Editing an antibody against a DUF5753 domain

The target is a DUF5753 domain-containing protein from Actinospica acidithermotolerans: MVHTVRLVGADVSLIRLHRSGSNPSRWRQEHLEVVLDSSDLFAELCGGCGLPMLERIDPYGSLMLSSAEMDQFVTELSGLRQREKARFSGELFDRIEQLARRCSADSDLQLRIDGD

The starting antibody Fv, numbered sequentially along each chain: VH: QVQLVQSGAEVKKPGASVKVSCKASGYTFTDYAIHWVRQAPGQGLEWMGTIIVFPALTNYAQKFQGRVSMTRDTSTSTVYMELSSLRYEDTAVYYCARVSYRDTGYEITLYISENEYWGQGTLVTVSS VL: QSVLTQPASVSGSPGQSITISCTGTSSNIGAFDDVSWYQQHPGKAPKLMIYEVSKRPSGVSSRFSGSKSGNTASLTISGLQAEDEADYYCFSPSTNNEYVFGGGTKLTVL

Co-folded model of the target and the binder:
């Protein structure tokens, strides 16, 4: 049986939101860049981590964070990285942090974290 | 069950600002959006704007663009509406109302469904 | 002040049926199938009676029905009862990226 590892991962996307134009009820989400949680490690480390923002990450749902929330996100990510440094390389955290910094610099962007 | 509890009545002078809160309980706050609607004494309902809690998106009626700000605090499950440069005609009861939305990862769609709830209203009086 | 036109008042006797109209344009009622109707008793918040033109929320009497033809939406209340006396508002998206309410209709039950 094929293991469904990616169903429990937490992929991190940098998003720009667009109005549909003439419909007040619709927005389109443009995915600018995606960091794949290929090993499901990010999702695993965030679950029950005790960090208020990262603990909200749902491997079976979605979390959206605004540009204004990026300072707290990066702070928590750094704490998680330090706590768990023995379990994985820093490359995944570096890429996620880079998206968060881009998001912080542009109020029209958001960070979307999807389970699956 | 589902409740939207708004802050108490306010009396303000012309030119001031008011910030009305709407605290949600009994449901997953981030799964819904909020319409803000006002009603002047003896008048009809008027849509002021909408805030999607997740993502944090706003859409303001053109009439209020530049004077209205809608924000939320997910840690307290509270939505805020702030109206600045108040005028006598801003005297009204201000309501928050829960609105459904669907998120496909590609498109976000607001819709009215049977799960709509309203706050009790907040009277804001603008007088000298 | 409203782009959606409703009669200012309507009256009927207990047991009768009445219809409240909501006339807009091709930029609102005509463009969307998202018309809603709200009932408001004095001093109370509005209550959703109809959504998506004709759907009733759980707990709303089957005496309330909605329909739409072209640029006009209609709310029909059959078997009028005293508690139906209230203000009624239609509500629609508009292609100018806004939502609009109708001006409201006062229903009196005589």
């Amino acid at each position: 049986m094929v293991h469904t590892v990616r169903l429990v991962g937490a992929d991190v996307s940098l998003i720009r939101l667009h109005r549909s134009g003439s419909n007040p009820s619709r927005w389109r989400q443009e995915h600018l860049e995606v960091v794949l949680d290929s090993s499901d490690l990010f999702a695993e480390l965030c679950g029950g981590c005790g960090l208020p923002m990262l603990e909200r990450i749902d491997p079976y749902g979605s979390l959206m964070l605004s540009s204004a929330e990026m300072d707290q996100f990066v702070t928590e990510l750094s704490g998680l990285r330090q706590r768990e440094k023995a379990r994985f390389s820093g490359e995944l955290f570096d890429r996620i942090e880079q998206l968060a910094r881009r998001c912080s610099a542009d109020s029209d962007l958001q960070l979307r974290i999807d389970g699956d | 069950q589902v409740q939207l509890v708004q802050s108490g009545a306010e009396v303000k002078k012309p030119g001031a600002s008011v910030k009305v809160s709407c605290k949600a309980s009994g449901y997953t706050f981030t799964d819904y959006a909020i319409h803000w609607v006002r009603q002047a004494p003896g008048q009809g309902l008027e849509w002021m704007g909408t805030i999607i809690v997740f993502p944090a998106l706003t859409n303001y009626a053109q009439k209020f663009q530049g004077r209205v700000s809608m924000t939320r605090d997910t840690s307290t499950s509270t939505v805020y509406m702030e109206l600045s440069s108040l005028r006598y005609e801003d005297t009204a009861v201000y309501y928050c109302a829960r609105v459904s939305y669907r998120d496909t990862g590609y498109e976000i769609t607001l819709y009215i469904s049977e799960n709509e709830y309203w706050g009790q209203g907040t009277l804001v009086t603008v007088s000298s | 002040q409203s782009v959606l036109t409703q009669p200012a008042s309507v009256s009927g006797s207990p047991g009768q049926s009445i219809t409240i109209s909501c006339t807009g344009t091709s930029s609102n009622i005509g463009a969307f199938d998202d018309v809603s109707w709200y009932q408001q008793h004095p001093g109370k918040a509005p209550k959703l009676m109809i959504y998506e033109v004709s759907k009733r929320p759980s707990g709303v009497s089957s005496r309330f029905s909605g329909s739409k033809s072209g640029n006009t939406a209609s709310l029909t209340i059959s078997g009028l009862q005293a508690e139906d006396e209230a203000d009624y508002y239609c509500f629609s998206p508009s292609t100018n990226n806004e939502y609009v309410f109708g001006g409201g209709t006062k229903l009196t039950v005589l």

Every structure and binding outcome here is predicted by computer; nothing has been measured.

1. Heavy D103E/Y106F with light T95I ranks far lower than the starting design, and the model cannot place it reliably. In the parent, heavy Asp103 in CDR-H3 hydrogen-bonds to target Gln29 and forms a salt bridge with target Arg112. Glutamate keeps the charge but may be too long for that arrangement. Heavy Tyr106 binds through its backbone and light Thr95 only grazes the target, so Asp103 is a plausible suspect.

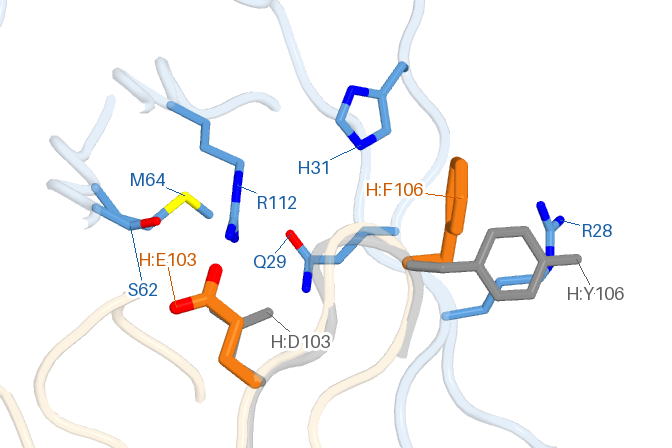
Heavy D103E/Y106F laid onto the parent's pose near target Gln29, His31 and Arg112, with old side chains gray, new ones orange and target residues blue. The close-ups each come from a single predicted structure, whose polar contacts are dashed; the description keeps to bonds found in a majority of the models.

2. With heavy I108L/L110P, computed binding goes down sharply, leaving no trustworthy pose. The parent's heavy Ile108 and Leu110 pair backbone to backbone with target Trp27 and Ser25, much as neighboring strands do in a sheet. Proline has no amide hydrogen and restricts the backbone, so it could break that pairing, although the leucine may contribute too.

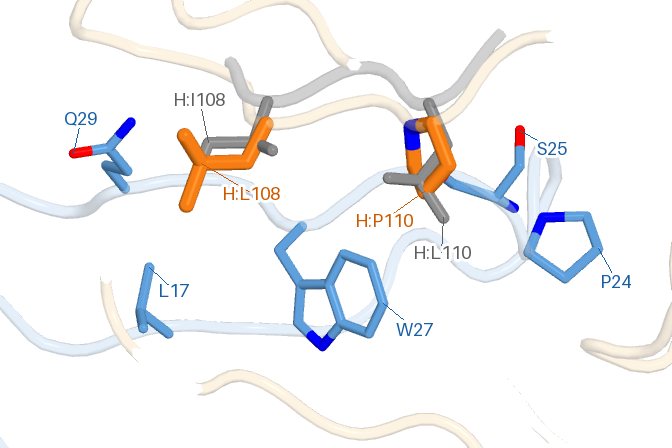
Heavy I108L/L110P with target Ser25, Trp27 and Gln29.

3. Heavy F54W/P55I plus light N97D ranks higher and becomes the parent. Light Asp97, in CDR-L3, keeps the asparagine's contact with target Gly21 and adds a salt bridge to target Arg19. In CDR-H2, heavy Trp54 covers target Leu63 and Met64 as phenylalanine did, while heavy Ile55 holds on to Met64 but loses target Leu17. The new charge pair is an appealing explanation, but the edits share the credit.

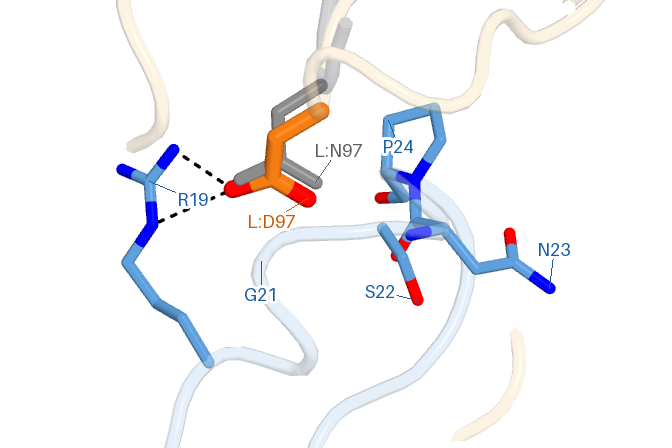
Light N97D with target Arg19, Gly21 and Ser22.

4. Heavy I52Y/D103Y is predicted to be very harmful, and no dependable complex emerges. Heavy Ile52 had rested against target Trp27, where a tyrosine may not fit. Tyrosine at heavy 103 also removes the charge that paired with target Arg112. Either change could be responsible.

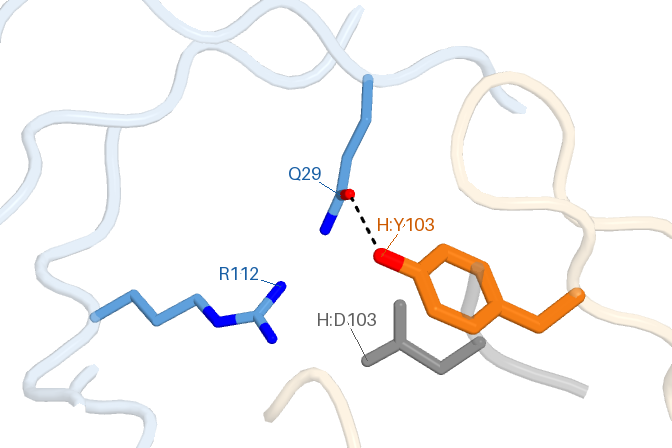
Heavy D103Y with target Gln29 and Arg112.

5. Light S94N/T95P/D97W ranks about level with the parent, which stays. Light Trp97 gives up the salt bridge but spreads across the target's Arg19 to Pro24 stretch and Trp27, and hydrogen-bonds to the Gly21 backbone. Light 94 and 95 remain peripheral, and heavy Asn59 stops leaning on target Arg19. Broader contact may simply offset what is lost.

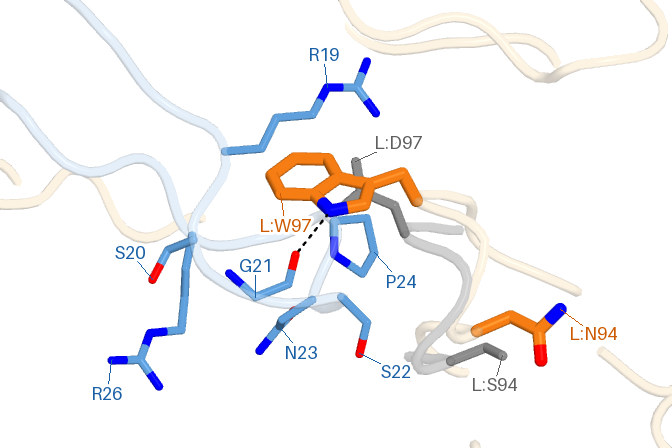
Light S94N/D97W beside the target stretch from Arg19 to Pro24.

6. Heavy D103T/L110I with light F32L is predicted to diminish binding greatly, and its placement is uncertain. Threonine cannot reproduce heavy Asp103's salt bridge, isoleucine brings branching close to a backbone that paired with target Ser25, and leucine removes the CDR-L1 ring that lay against target Asn23. Asp103 again comes under suspicion, though never changed alone.

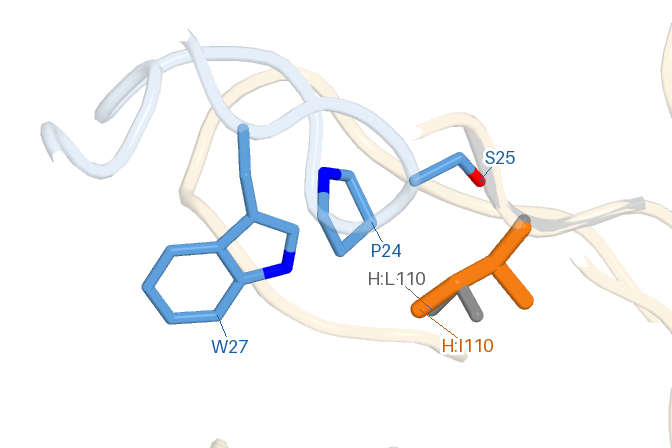
Heavy L110I laid onto the parent's pose near target Pro24, Ser25 and Trp27.

7. Computed binding goes up with heavy W54E and light D97G, and both edits are carried forward. Heavy Glu54 lets go of target Leu63 but still lies against Met64 and now hydrogen-bonds to its backbone. Light Gly97 swaps the salt bridge for a hydrogen bond from its own backbone to target Arg19. Apparently neither a big ring at heavy 54 nor a charge at light 97 is essential.

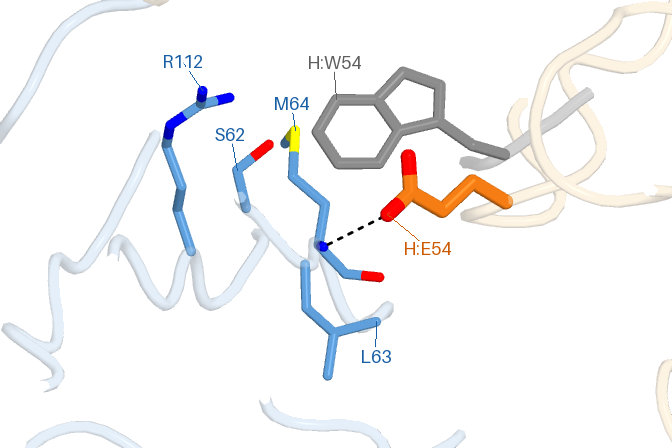
Heavy W54E with target Leu63 and Met64.

8. Heavy G105W/I108W/L110S ranks much lower, with no credible binding pose. All of these positions make backbone hydrogen bonds in the parent, to target His31, Trp27 and Ser25 respectively. The tryptophans may crowd CDR-H3 away from the target strand, while serine removes most of the side chain that covered Ser25.

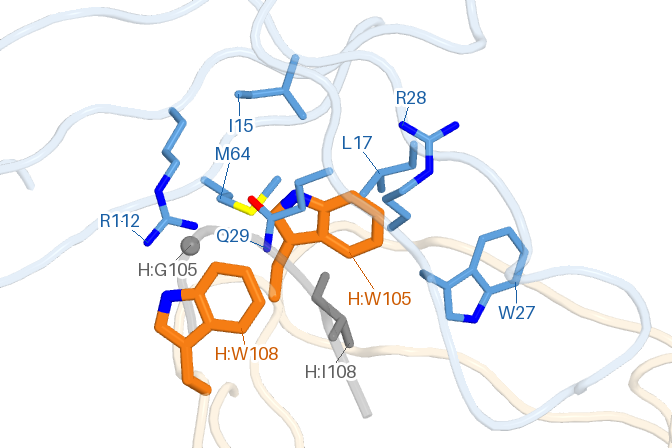
Heavy G105W/I108W laid onto the parent's pose near target Trp27, Gln29 and Met64.

9. Heavy I55Y/G105H is predicted to be strongly harmful. Heavy Tyr55 still meets target Met64 but loses the isoleucine's contact with target Gln110. Heavy His105 keeps the backbone bond to target His31 and adds a hydrogen bond to target Arg112, and other contacts appear nearby. Those gains leave so large a drop poorly explained.

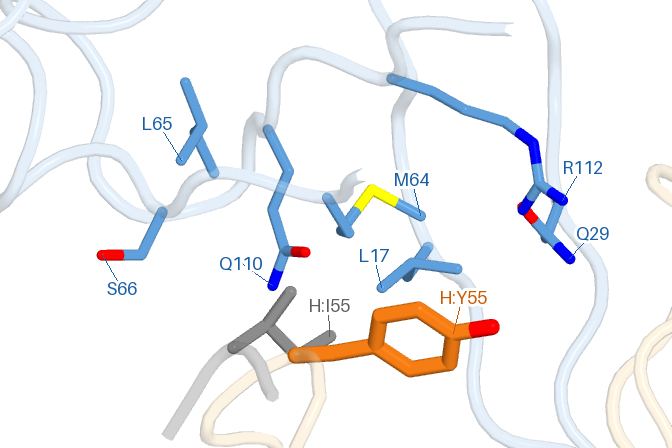
Heavy I55Y with target Met64, Leu65 and Gln110.

10. Heavy I55F/G105Q with light F32Y ranks lower. Heavy Phe55 also misses target Gln110, and heavy Glu54 loses its hold on target Met64. Heavy Gln105 reaches target Arg112 and Asp114, while light Tyr32 stays against target Asn23. Heavy Arg72 comes close to target Arg56, a potentially repulsive pairing. As in mutant 9, a ring at heavy 55 and a side chain at heavy 105 arrive together, so their costs cannot be separated.

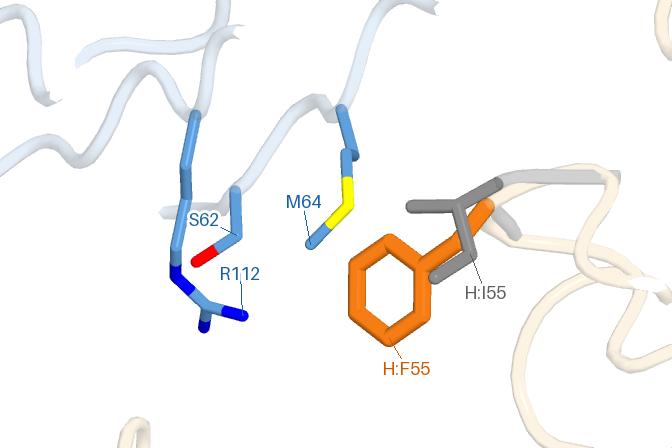
Heavy I55F near target Ser62, Met64 and Arg112, with the parent laid onto the mutant's pose.

11. Heavy L110F with light G97D is predicted to boost binding, making this the new parent. Heavy Phe110 preserves the backbone pairing and side-chain contact with target Ser25 and extends to target Trp27, a natural partner for an aromatic ring. The restored light Asp97 now hydrogen-bonds to the backbone of target Gly21 instead of bridging to Arg19. Heavy Leu57 also gains contact with target Leu17. Either edit could account for the rise.

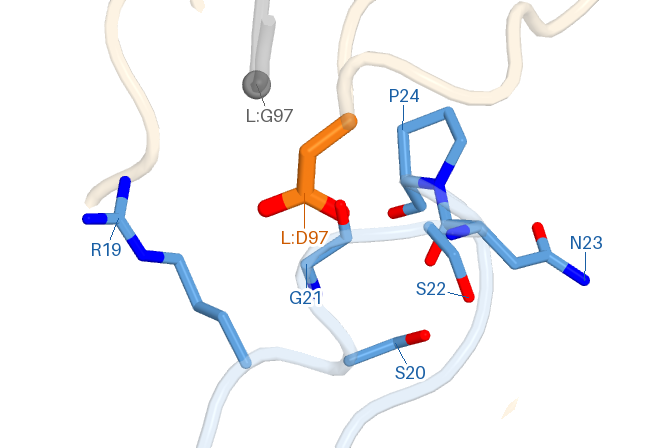
Light G97D with target Arg19, Gly21 and Ser22.

12. Computed binding goes down steeply for heavy I55P/T58S. Proline at heavy 55 keeps target Met64 and Gln110 but no longer reaches Leu65, and heavy 58 is marginal before and after. Heavy Ile52 loses target Trp27 and light Asp97 loses target Gly21. A reshaped CDR-H2 may shift the wider interface, at a cost that a new salt bridge from heavy Glu54 to target Arg56 does not repay.

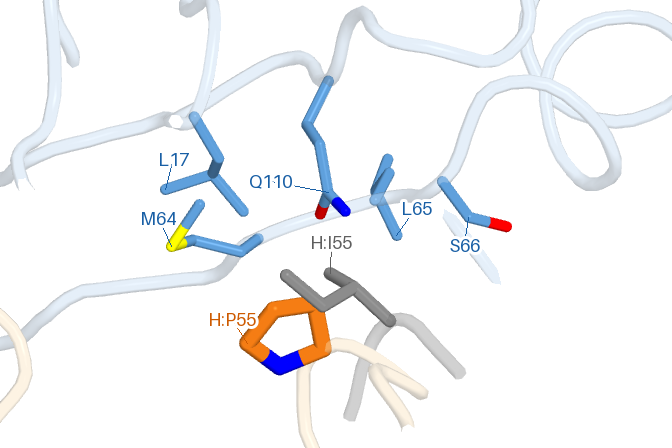
Heavy I55P with target Met64, Leu65 and Gln110.

13. Heavy E54M/T109S plus light T95S ranks far below the parent. Heavy Met54 touches target Leu63 and Met64, but its side chain cannot make the glutamate's hydrogen bond. Its neighbors heavy Ile55, Leu57 and Asn59 lose contact with target Gln110, Leu17 and Arg19 respectively. Heavy Ser109 settles against target Arg26, and light Ser95 stays at the fringe. The pattern suggests that Glu54 helps seat CDR-H2.

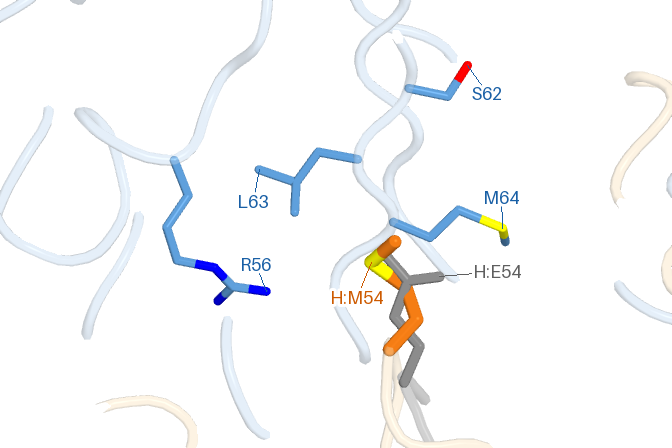
Heavy E54M with target Arg56, Leu63 and Met64.

14. Heavy T109S with light F32D/E98P is predicted to diminish binding substantially. Light Asp32 only brushes target Asn23, which the phenylalanine had covered. Light Pro98 has no lasting target contact, and the adjacent Asp97 loses target Gly21, perhaps because proline bends CDR-L3. Heavy Ser109 makes only faint contact, as threonine did, but it also appeared in mutant 13 and cannot be cleared.

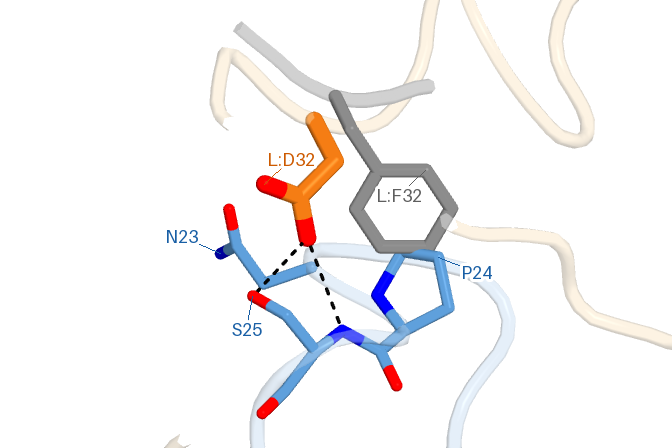
Light F32D near target Asn23, Pro24 and Ser25, with the parent laid onto the mutant's pose.

15. Light P93M/E98M ranks much lower. Light Met93 moves from the proline's partner, target Pro24, to Ser25, while light Met98 presses against both. Despite some new contacts elsewhere, heavy Ile52 and Phe110 lose target Trp27. The longer side chains may be nudging the antibody out of position.

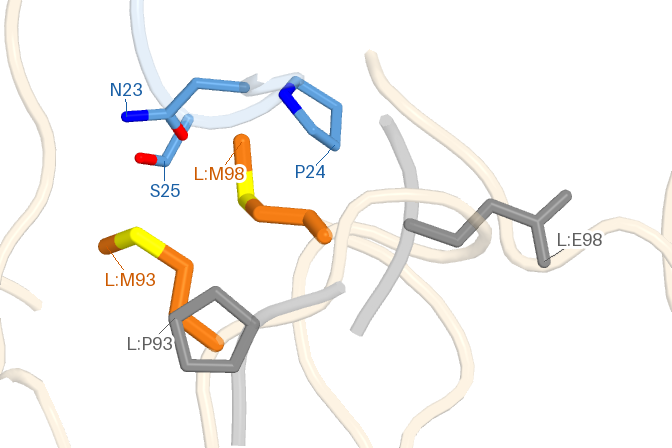
Light P93M/E98M with target Asn23, Pro24 and Ser25.

16. With heavy L57S and light F32Y/P93I, computed binding goes down a long way. Heavy Ser57 is too small to replace leucine's nonpolar contact with target Leu17 and Trp27, and light Tyr32 only skims target Asn23. Light Ile93 shifts from target Pro24 to Ser25, as methionine did. Light Asp97 and Tyr99 lose their hydrogen bonds to target Gly21 and Ser25, so the cost probably has several sources.

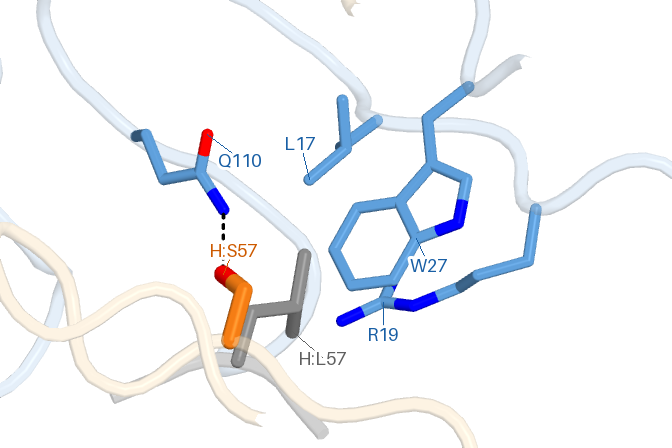
Heavy L57S with target Leu17, Arg19, Trp27 and Gln110.

17. Heavy Y106R with light T95S is predicted to be harmless, ranking about the same, and the parent is kept. Heavy Arg106 retains the backbone pairing with target Gln29, which likely explains why so different a side chain is tolerated. Light Ser95 grazes target Gly21 and Ser22 just as threonine did. In hindsight, these positions look like unlikely causes of the drops in mutants 1 and 13.

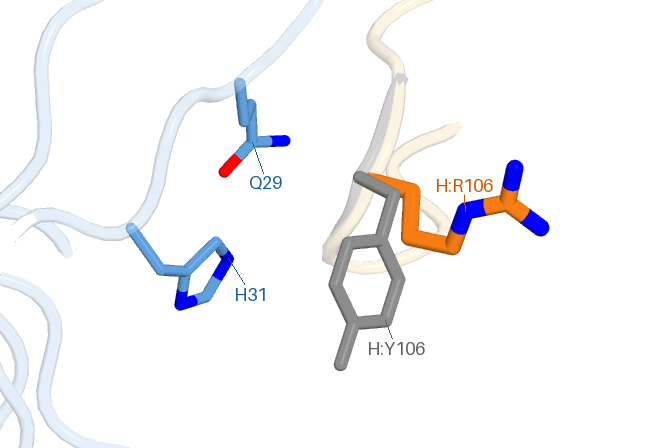
Heavy Y106R with target Gln29 and His31.

The best design overall is mutant 11, which carries heavy F54E/P55I/L110F and light N97D. It ranks far higher than the start, and its interface is predicted with confidence: VH: QVQLVQSGAEVKKPGASVKVSCKASGYTFTDYAIHWVRQAPGQGLEWMGTIIVEIALTNYAQKFQGRVSMTRDTSTSTVYMELSSLRYEDTAVYYCARVSYRDTGYEITFYISENEYWGQGTLVTVSS VL: QSVLTQPASVSGSPGQSITISCTGTSSNIGAFDDVSWYQQHPGKAPKLMIYEVSKRPSGVSSRFSGSKSGNTASLTISGLQAEDEADYYCFSPSTNDEYVFGGGTKLTVL

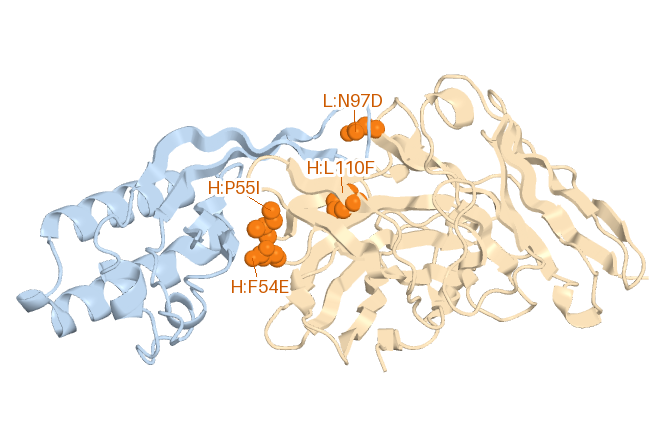
The final complex, with the target pale blue, the antibody pale orange and side chains that differ from the start as orange spheres.

The predictions favor a binder whose CDR-H3 runs along the target from Ser25 to His31, held by backbone hydrogen bonds from heavy 105, 106, 108 and 110. They favor glycine at 105, isoleucine at 108 and a phenylalanine at 110 that reaches target Trp27, while 106 accepts tyrosine or arginine. Acidic heavy Asp103 and Glu107 meet target Arg112 and Arg26, and framework heavy Arg72 pairs with target Glu69.

In CDR-H2, the favored side chains are nonpolar Ile52 and Leu57 against target Trp27, Ile55 against target Met64, Leu65 and Gln110, Glu54 bonding to the Met64 backbone, and polar Asn59 at target Arg19. On the light chain, Phe32, Pro93 and Tyr99 hold the target's Asn23 to Ser25 loop. Light 97 is more permissive, with aspartate in the best design.

Because edits always came in groups, the warnings are inferences. The predictions discourage replacing heavy Asp103 or light Pro93, adding bulk at heavy 105, putting a ring at heavy 55, shrinking heavy 57, and placing proline in the paired stretch of CDR-H3. Extra contacts offer little in these models when existing ones are displaced.